The target was a type II toxin-antitoxin system HigB family toxin from Pseudomonadaceae.

Target sequence: MRLLGRDKLLPLKGKSEQIDKWISSWVSEIANANWKSPDELIEQYPSAQKVKEGHFSFCVCSSRYFIELTIAFAQGIAIITAPIKKL

Starting minibinder sequence: SKEKKKLRIKLKFYQDILDKLLDYGEAVLNGEELSPEIQKRVKSILRDLKRYRKNFKKKYKATDSLTKKIFAILDITIIAAEYLVEYFKSLQ

Predicted starting complex, target first:
């Protein structure tokens, strides 16, 4: 996937070593992913939640932080739209 | 049909805009600076894209594959343009 918006993750950097490692792995996996459909995304990330068409929420390593990702599967594009803290 | 031909032309036009915005996005990720002319162009593109989506919504519903594609490409292209505009603001 062509990935934009990594700078949106800056507020999560340094929260913990576990979060930093998870984010680094996640960014690499999204950038190298070739998902053709939502089903392929969920197969790789079973805990990801579809918020609405093309919008997915990822839980950061079992923390209260979530990352929102907007995906155009046909174009192979993913954009990080915001980190969201949920309780 | 003539209507479907018009829609395919629009789809190609929006795809070309998206490709350019993605190239700009990759350039900034690689540490390149975008010229003031390009920054002004991206802001103008964002205004135009919002108008295109508004006008398209007035005339069409997402009822077939072609209209669904046009709605999808307009949405992601606007998000890409908004990302770049917000990035430019952070450079002040």
């Amino acid at each position: 996937m062509r990935l934009l918006g990594r700078d949106k993750l800056l507020p999560l950097k340094g929260k913990s070593e576990q979060i930093d490692k998870w984010i680094s792995s996640w960014v690499s996996e999204i950038a190298n992913a070739n998902w053709k459909s939502p089903d392929e995304l969920i197969e790789q990330y079973p805990s990801a939640q579809k918020v609405k068409e093309g919008h997915f929420s990822f839980c950061v390593c079992s923390s209260r932080y979530f990352i929102e990702l907007t995906i155009a599967f046909a174009q192979g594009i993913a954009i990080i739209t915001a980190p969201i803290k949920k309780l | 049909s003539k209507e479907k031909k018009k829609l395919r032309i629009k789809l190609k036009f929006y795809q070309d805009i998206l490709d350019k915005l993605l190239d700009y996005g990759e350039a900034v990720l690689n540490g390149e600076e975008l010229s003031p002319e390009i920054q002004k162009r991206v802001k103008s593109i964002l205004r135009d894209l919002k108008r295109y989506r508004k006008n398209f919504k007035k005339k069409y519903k997402a009822t077939d594959s072609l209209t669904k594609k046009i709605f999808a490409i307009l949405d992601i292209t606007i998000i890409a343009a908004e990302y770049l505009v917000e990035y430019f603001k952070s450079l002040q």

Every structure and binding outcome described here was predicted by computation, and none was measured.

## Trial 1: D19E+A72S+A80V

In the starting binder, D19 on helix 1 only grazed target R2. On helix 3, A72 had no steady partner and A80 brushed target I79. With D19E+A72S+A80V, predicted binding improved, and this variant became the reference, the design against which the next swaps were judged.

E19 formed a salt bridge with target R2, S72 hydrogen-bonded to target Q75, and V80 packed against target L4. Nearby packing shifted: binder I76 gained target Q75 but lost target I79, binder L22 lost target L4, and binder I79 lost target T70. Each swap plausibly helped, but this trial could not separate them.

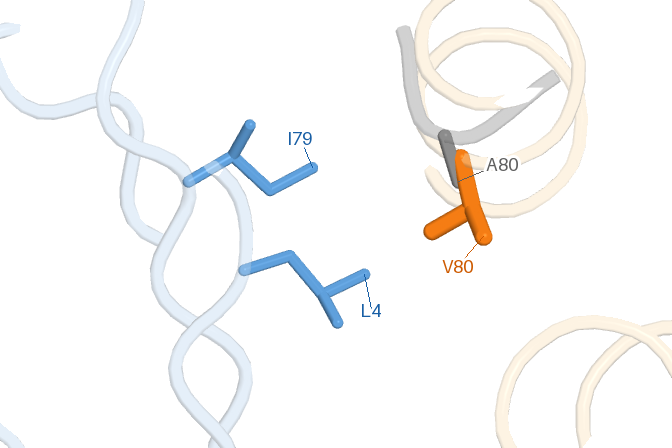
A80V beside target L4 and I79, with the old side chain gray, the new one orange and target residues blue, as in all close-ups. Only one of the repeated predictions is pictured each time, with dashes for its possible hydrogen bonds; the description keeps to bonds found in a majority of the models.

## Trial 2: S72H

Histidine replaced binder S72, which hydrogen-bonded to target Q75. The variant came out far behind in the prediction and had no reliable placement on the target. The ring may have been too bulky for a site that suited a small hydroxyl group.

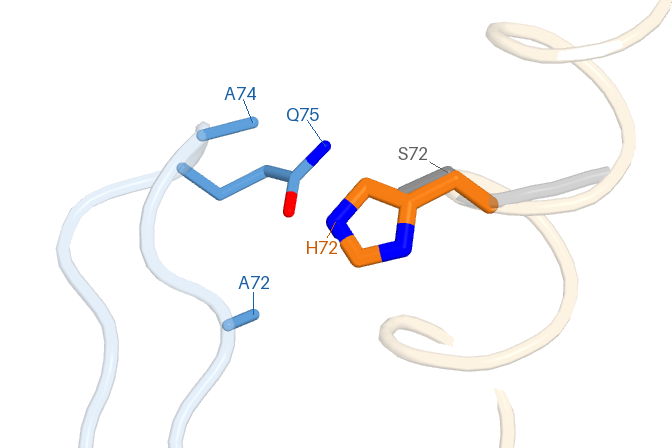
S72H laid onto the earlier design's pose, with target A72, A74 and Q75.

## Trial 3: V28I

Binder V28, on helix 1, made no lasting contact with the target. Lengthening it to isoleucine was predicted to strengthen binding, and V28I joined the reference. I28 had no steady target partner either, so the contacts did not explain the gain.

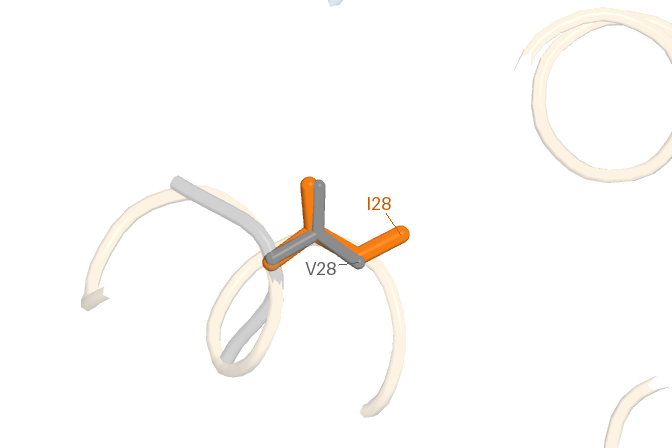
V28I, with no target residue close enough to be drawn.

## Trial 4: L22V

Binder L22 lay against target R2 and I77 before its swap to valine. Predicted binding fell sharply, and no dependable complex emerged. Valine is shorter and less favorable in a helix, so it probably failed to maintain leucine's packing against the target's strands.

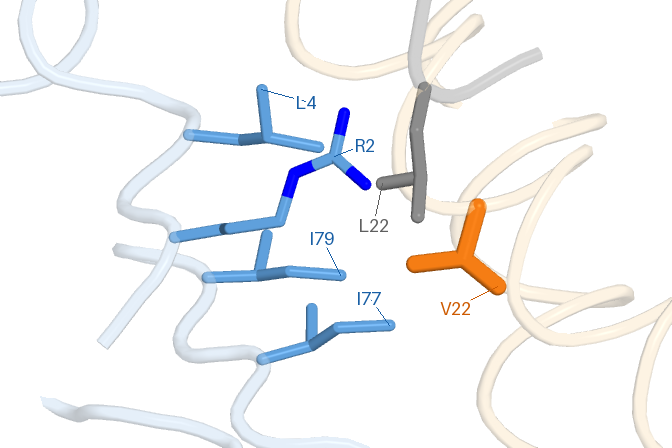
L22V laid onto the earlier design's pose, with target R2, L4, I77 and I79.

## Trial 5: E19I+I76L+Y87N

These swaps replaced binder E19, which paired with target R2; I76, which packed against target A72, Q75 and I77; and Y87, which skimmed target D7. Together they were predicted to weaken binding greatly, leaving the binder's position uncertain. Lost charge, altered hydrophobic shape and a missing aromatic ring were all possible causes.

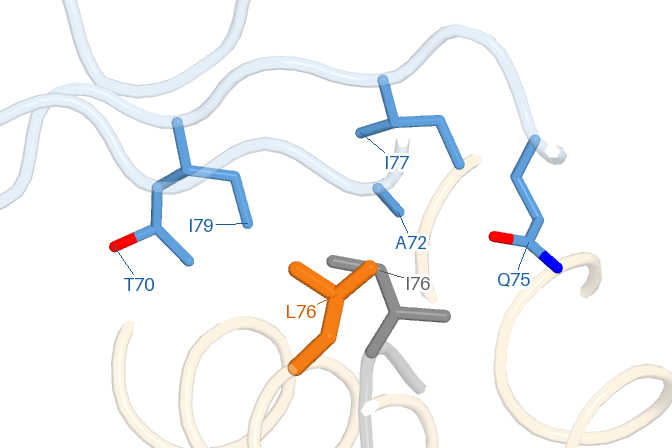
I76L with target T70, A72, Q75, I77 and I79.

## Trial 6: L18H+L29K+Y87F

Binder L18 rested on target I77, L29 rested on target R6, and Y87 made slight contact with target D7. The triple swap fell well behind the reference in the prediction, without a convincing bound structure. Histidine may have suited the nonpolar I77 poorly, and lysine may have been repelled by R6, but neither was tested alone.

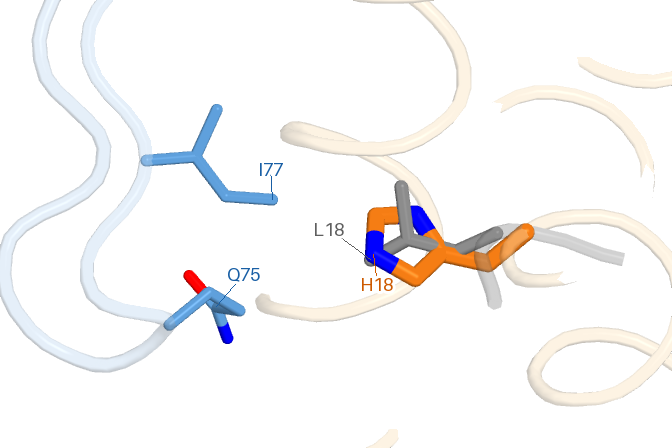
L18H with target Q75 and I77.

## Trial 7: E19D

This swap returned binder E19, a salt-bridge partner of target R2, to the original aspartate. Predicted binding was reduced. D19 held no steady contact with the target, suggesting that the shorter acid could not reach R2 well. The reference kept its glutamate.

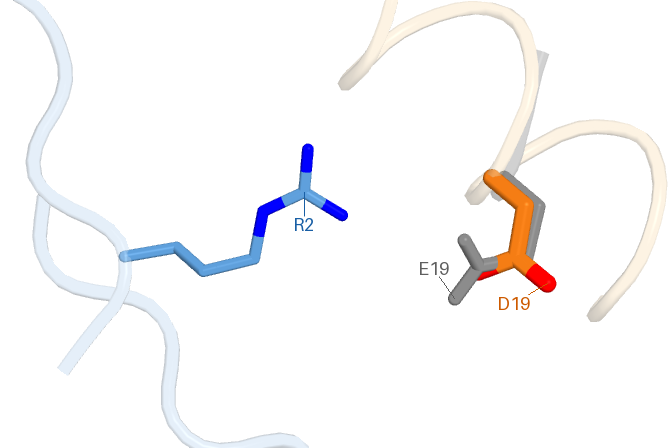
E19D with target R2.

## Trial 8: E19D+L22V+Y87R

In the reference, binder E19 paired with target R2, L22 packed against target R2 and I77, and Y87 lightly touched target D7. Changing all three brought a large drop in predicted binding and no trustworthy docking arrangement. L22V alone had done the same, so the result said little about Y87R.

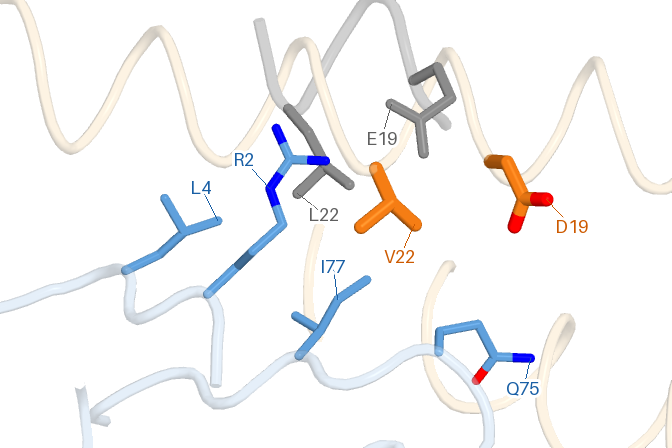
L22V and E19D laid onto the earlier design's pose, with target R2, L4, Q75 and I77.

## Trial 9: E19Q

Glutamine preserved the length of binder E19 but removed the charge that paired with target R2. It came out behind in the prediction. Q19 only brushed R2, although the backbone of binder L22 gained a hydrogen bond to that arginine. Length alone was evidently not enough, though the lost salt bridge may not have been the whole explanation.

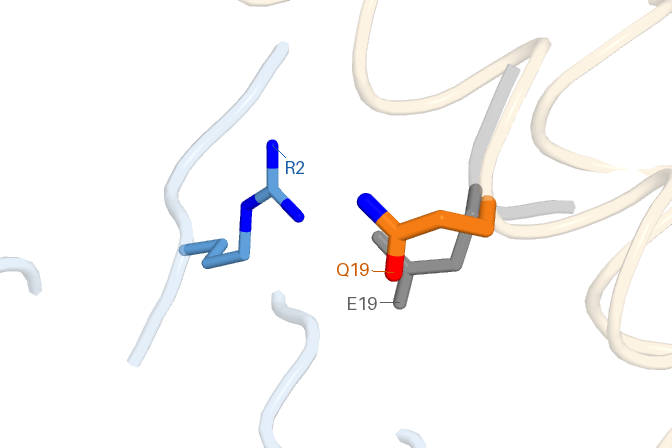
E19Q with target R2.

## Trial 10: G25S

Binder G25, on helix 1, was in marginal contact with target L4. With serine there, predicted binding was essentially unchanged, and the reference retained glycine. S25 and binder L22 both now packed against L4. There appeared to be room for a small side chain, but the added contact brought no clear benefit.

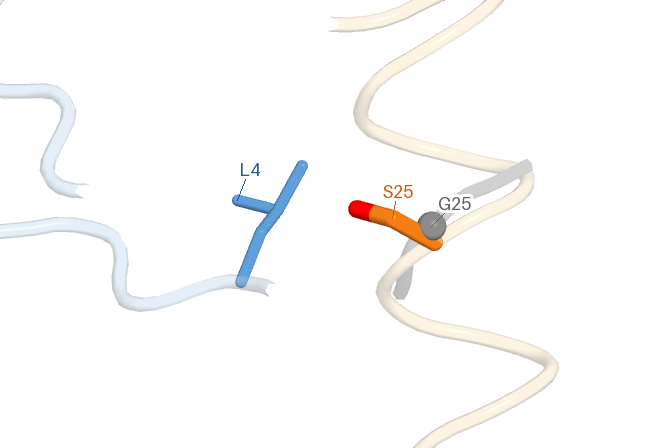
G25S with target L4.

## Trial 11: G25Y+L29G+S72Q

Binder G25 grazed target L4, and L29 packed against target R6. S72 only just met target Q75 in this model of the reference. The combined swaps were predicted to weaken binding severely, and the complex could not be modelled with confidence. Tyrosine or glutamine may have crowded the interface, while glycine may have loosened helix 1; their effects could not be separated.

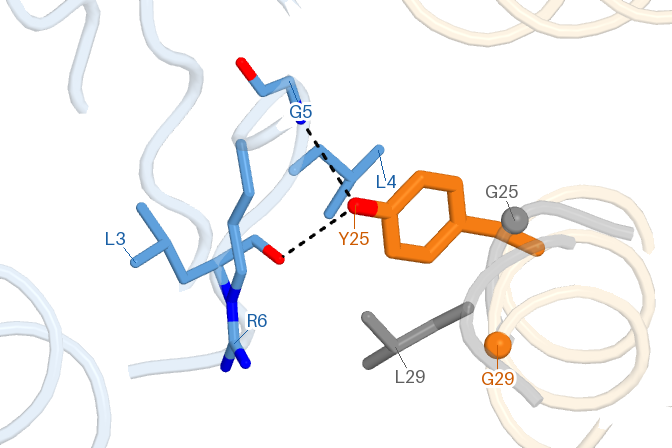
G25Y and L29G with target L3, L4, G5 and R6.

## Trial 12: I79K

The binder's I79, on helix 3, packed against the target's own I79. Lysine came out ahead in the prediction, and I79K was carried into the reference. K79 packed against target T70 instead. Its long, flexible chain may have suited this more polar neighbor, offering nonpolar contact while leaving the charged tip in water.

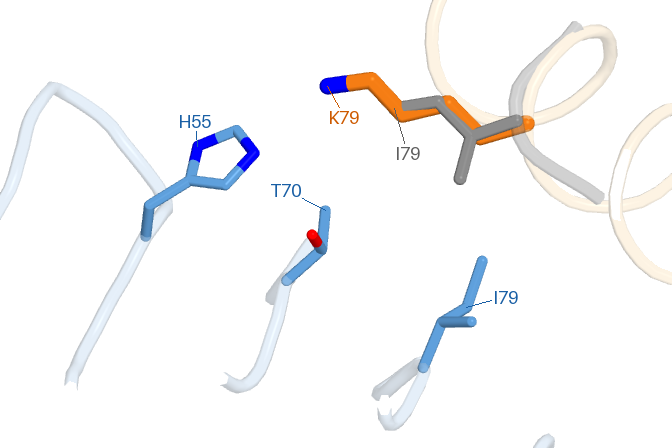
Binder I79K with target H55, T70 and I79.

## Trial 13: I73P

Proline took the place of binder I73, which lay against target Q75. The swap was predicted to weaken binding. P73 kept only a faint contact with Q75, and because proline cannot donate a backbone hydrogen bond, it may also have disturbed helix 3.

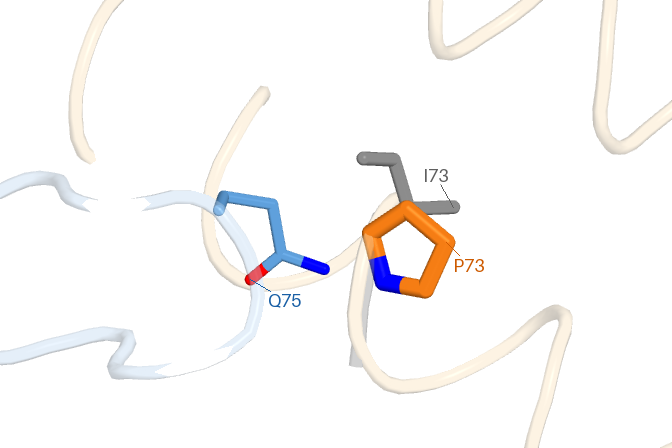
I73P with target Q75.

## Trial 14: E19R

This swap reversed the charge of binder E19, which formed a salt bridge with target R2. The prediction placed the variant about level with the reference, and E19 stayed. R19 had no stable target contact, while the backbone of binder L22 hydrogen-bonded to R2. The salt bridge therefore seemed dispensable, and the contacts did not explain why arginine was tolerated when aspartate and glutamine were not.

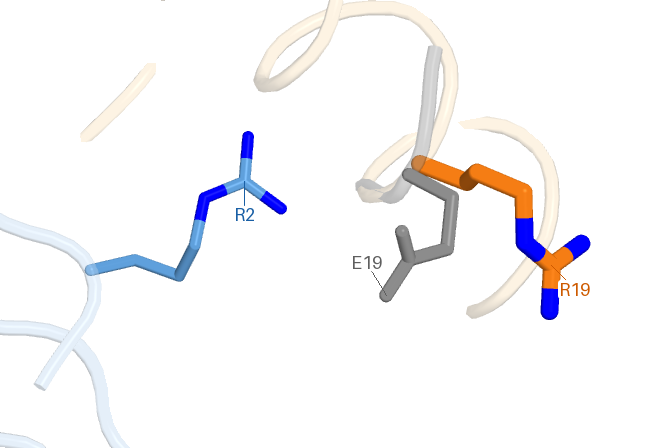
E19R with target R2.

## Trial 15: S72T

Threonine added a methyl group to binder S72, which was modelled here as just touching target Q75. Predicted binding declined. T72 touched Q75 just as lightly, so the contacts offered no explanation. Taken with S72H, the result suggested little tolerance for anything larger than serine.

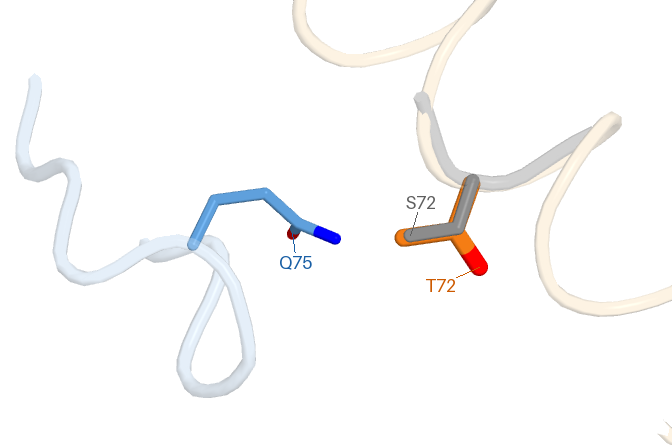
S72T with target Q75.

## Trial 16: V80A

Binder V80, packed against target L4, was returned to the starting alanine. The variant trailed the reference by a wide margin in the prediction. A80 only skimmed target L4 and I79. Binder L22 gained packing against L4 and a backbone hydrogen bond to target R2, but these did not compensate. Valine probably filled a hydrophobic space that alanine left open, supporting a contribution from A80V in the first trial.

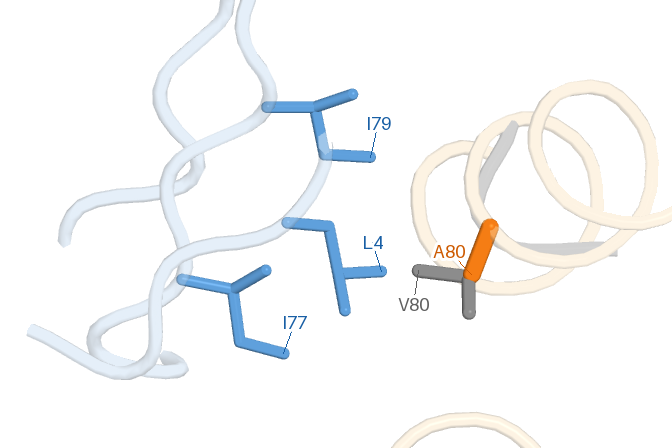
V80A with target L4, I77 and I79.

## Trial 17: L29N

Binder L29, on helix 1, leaned against target R6. Replacing it with asparagine improved predicted binding, and the reference took on L29N. N29 hydrogen-bonded to the backbone of target L3. An amide can satisfy exposed backbone groups on a strand, which probably served better here than leucine's packing against a charged residue.

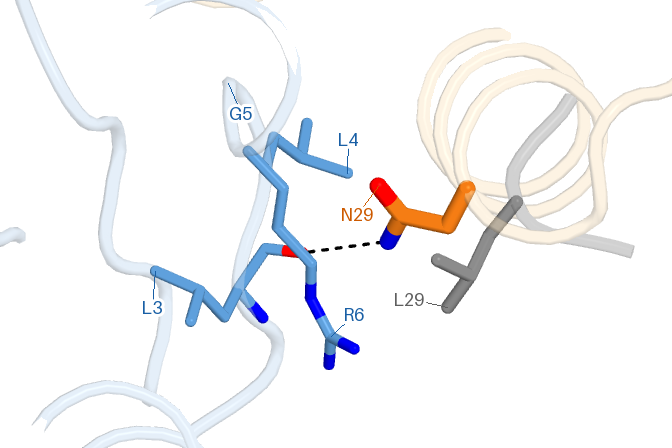
L29N with target L3, L4, G5 and R6.

## Trial 18: E26M+I76F+E86M

Binder E26 lightly touched target R2, L3 and L4; I76 packed against target A72, Q75 and I77; and E86 formed a salt bridge with target K8. With all three swapped, predicted binding was greatly reduced.

M26 packed against R2, F76 spread across target T70, A72, I77 and I79, and binder L22 gained contact with L4. However, M86 only grazed K8, binder D23 lost its salt bridge with R2, and binder S72 lost the hydrogen bond to Q75 seen in this model of the reference. The added packing apparently did not offset the polar losses, although no single swap could be blamed.

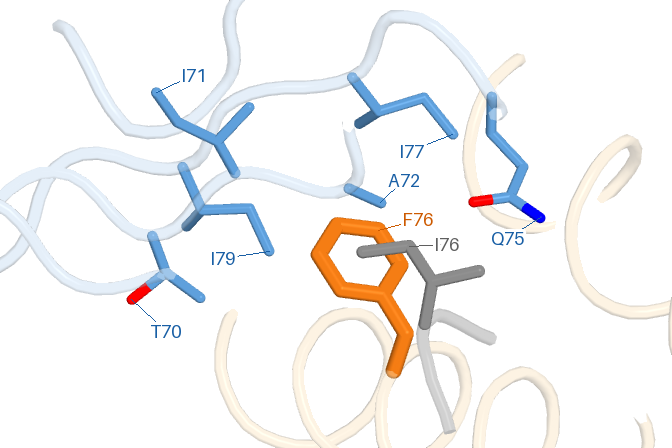
I76F with target T70, I71, A72, Q75, I77 and I79.

## Trial 19: V80F

Phenylalanine replaced binder V80, which sat against target L4. The swap was predicted to weaken binding substantially and gave no credible bound pose. The ring was probably too large for the space that alanine had underfilled.

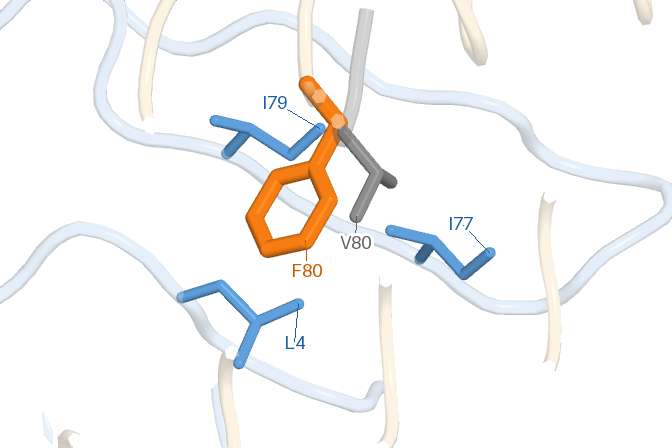
V80F with target L4, I77 and I79.

## The resulting design and what the target favored

The best design was the reference established in trial 17, carrying D19E+V28I+L29N+A72S+I79K+A80V. It came out far ahead of the start in the prediction, with a confidently modelled interface.

Final sequence: SKEKKKLRIKLKFYQDILEKLLDYGEAINNGEELSPEIQKRVKSILRDLKRYRKNFKKKYKATDSLTKKIFSILDITIKVAEYLVEYFKSLQ

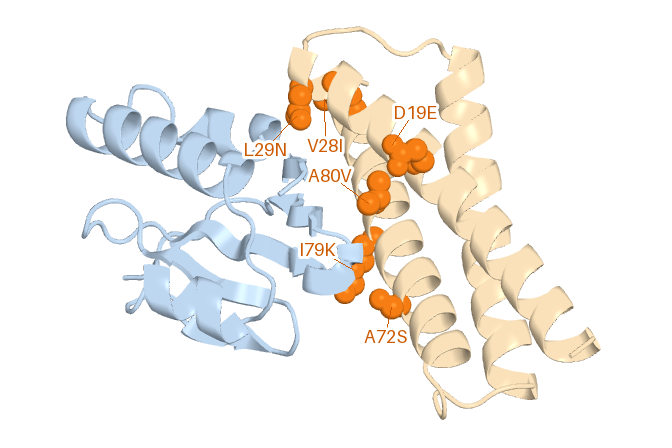
The whole final complex, with the target pale blue, the binder pale orange and side chains that differ from the start shown as orange spheres.

The predictions favored closely fitted aliphatic side chains on binder helices 1 and 3. The clearest preferences were for V80 against target L4 and for L22 against target R2 and I77. Binder I73 on target Q75 was preferred to proline. Binder L18 on target I77, and I76 on target A72, Q75 and I77, completed this packing, though neither was swapped alone.

Around that core, the predictions favored an amide at binder position 29 for the backbone of target L3, a small hydroxyl at 72 beside target Q75, and lysine at 79 against target T70. Isoleucine was preferred at 28 without any steady target contact. Binder E19 and D23 paired with target R2, although arginine did about as well at 19, and binder E86 paired with target K8. Binder Y83, never swapped, packed against target L4, G5, D7, K8 and I79 and hydrogen-bonded to D7, which binder Y87 also lay against.

The changes to avoid, according to the predictions, were shortening binder L22 to valine, shrinking or enlarging V80, enlarging S72, placing proline at 73, and using aspartate or glutamine at 19. Extra hydrophobic contact was not favored where it came at the cost of the surrounding salt bridges and hydrogen bonds.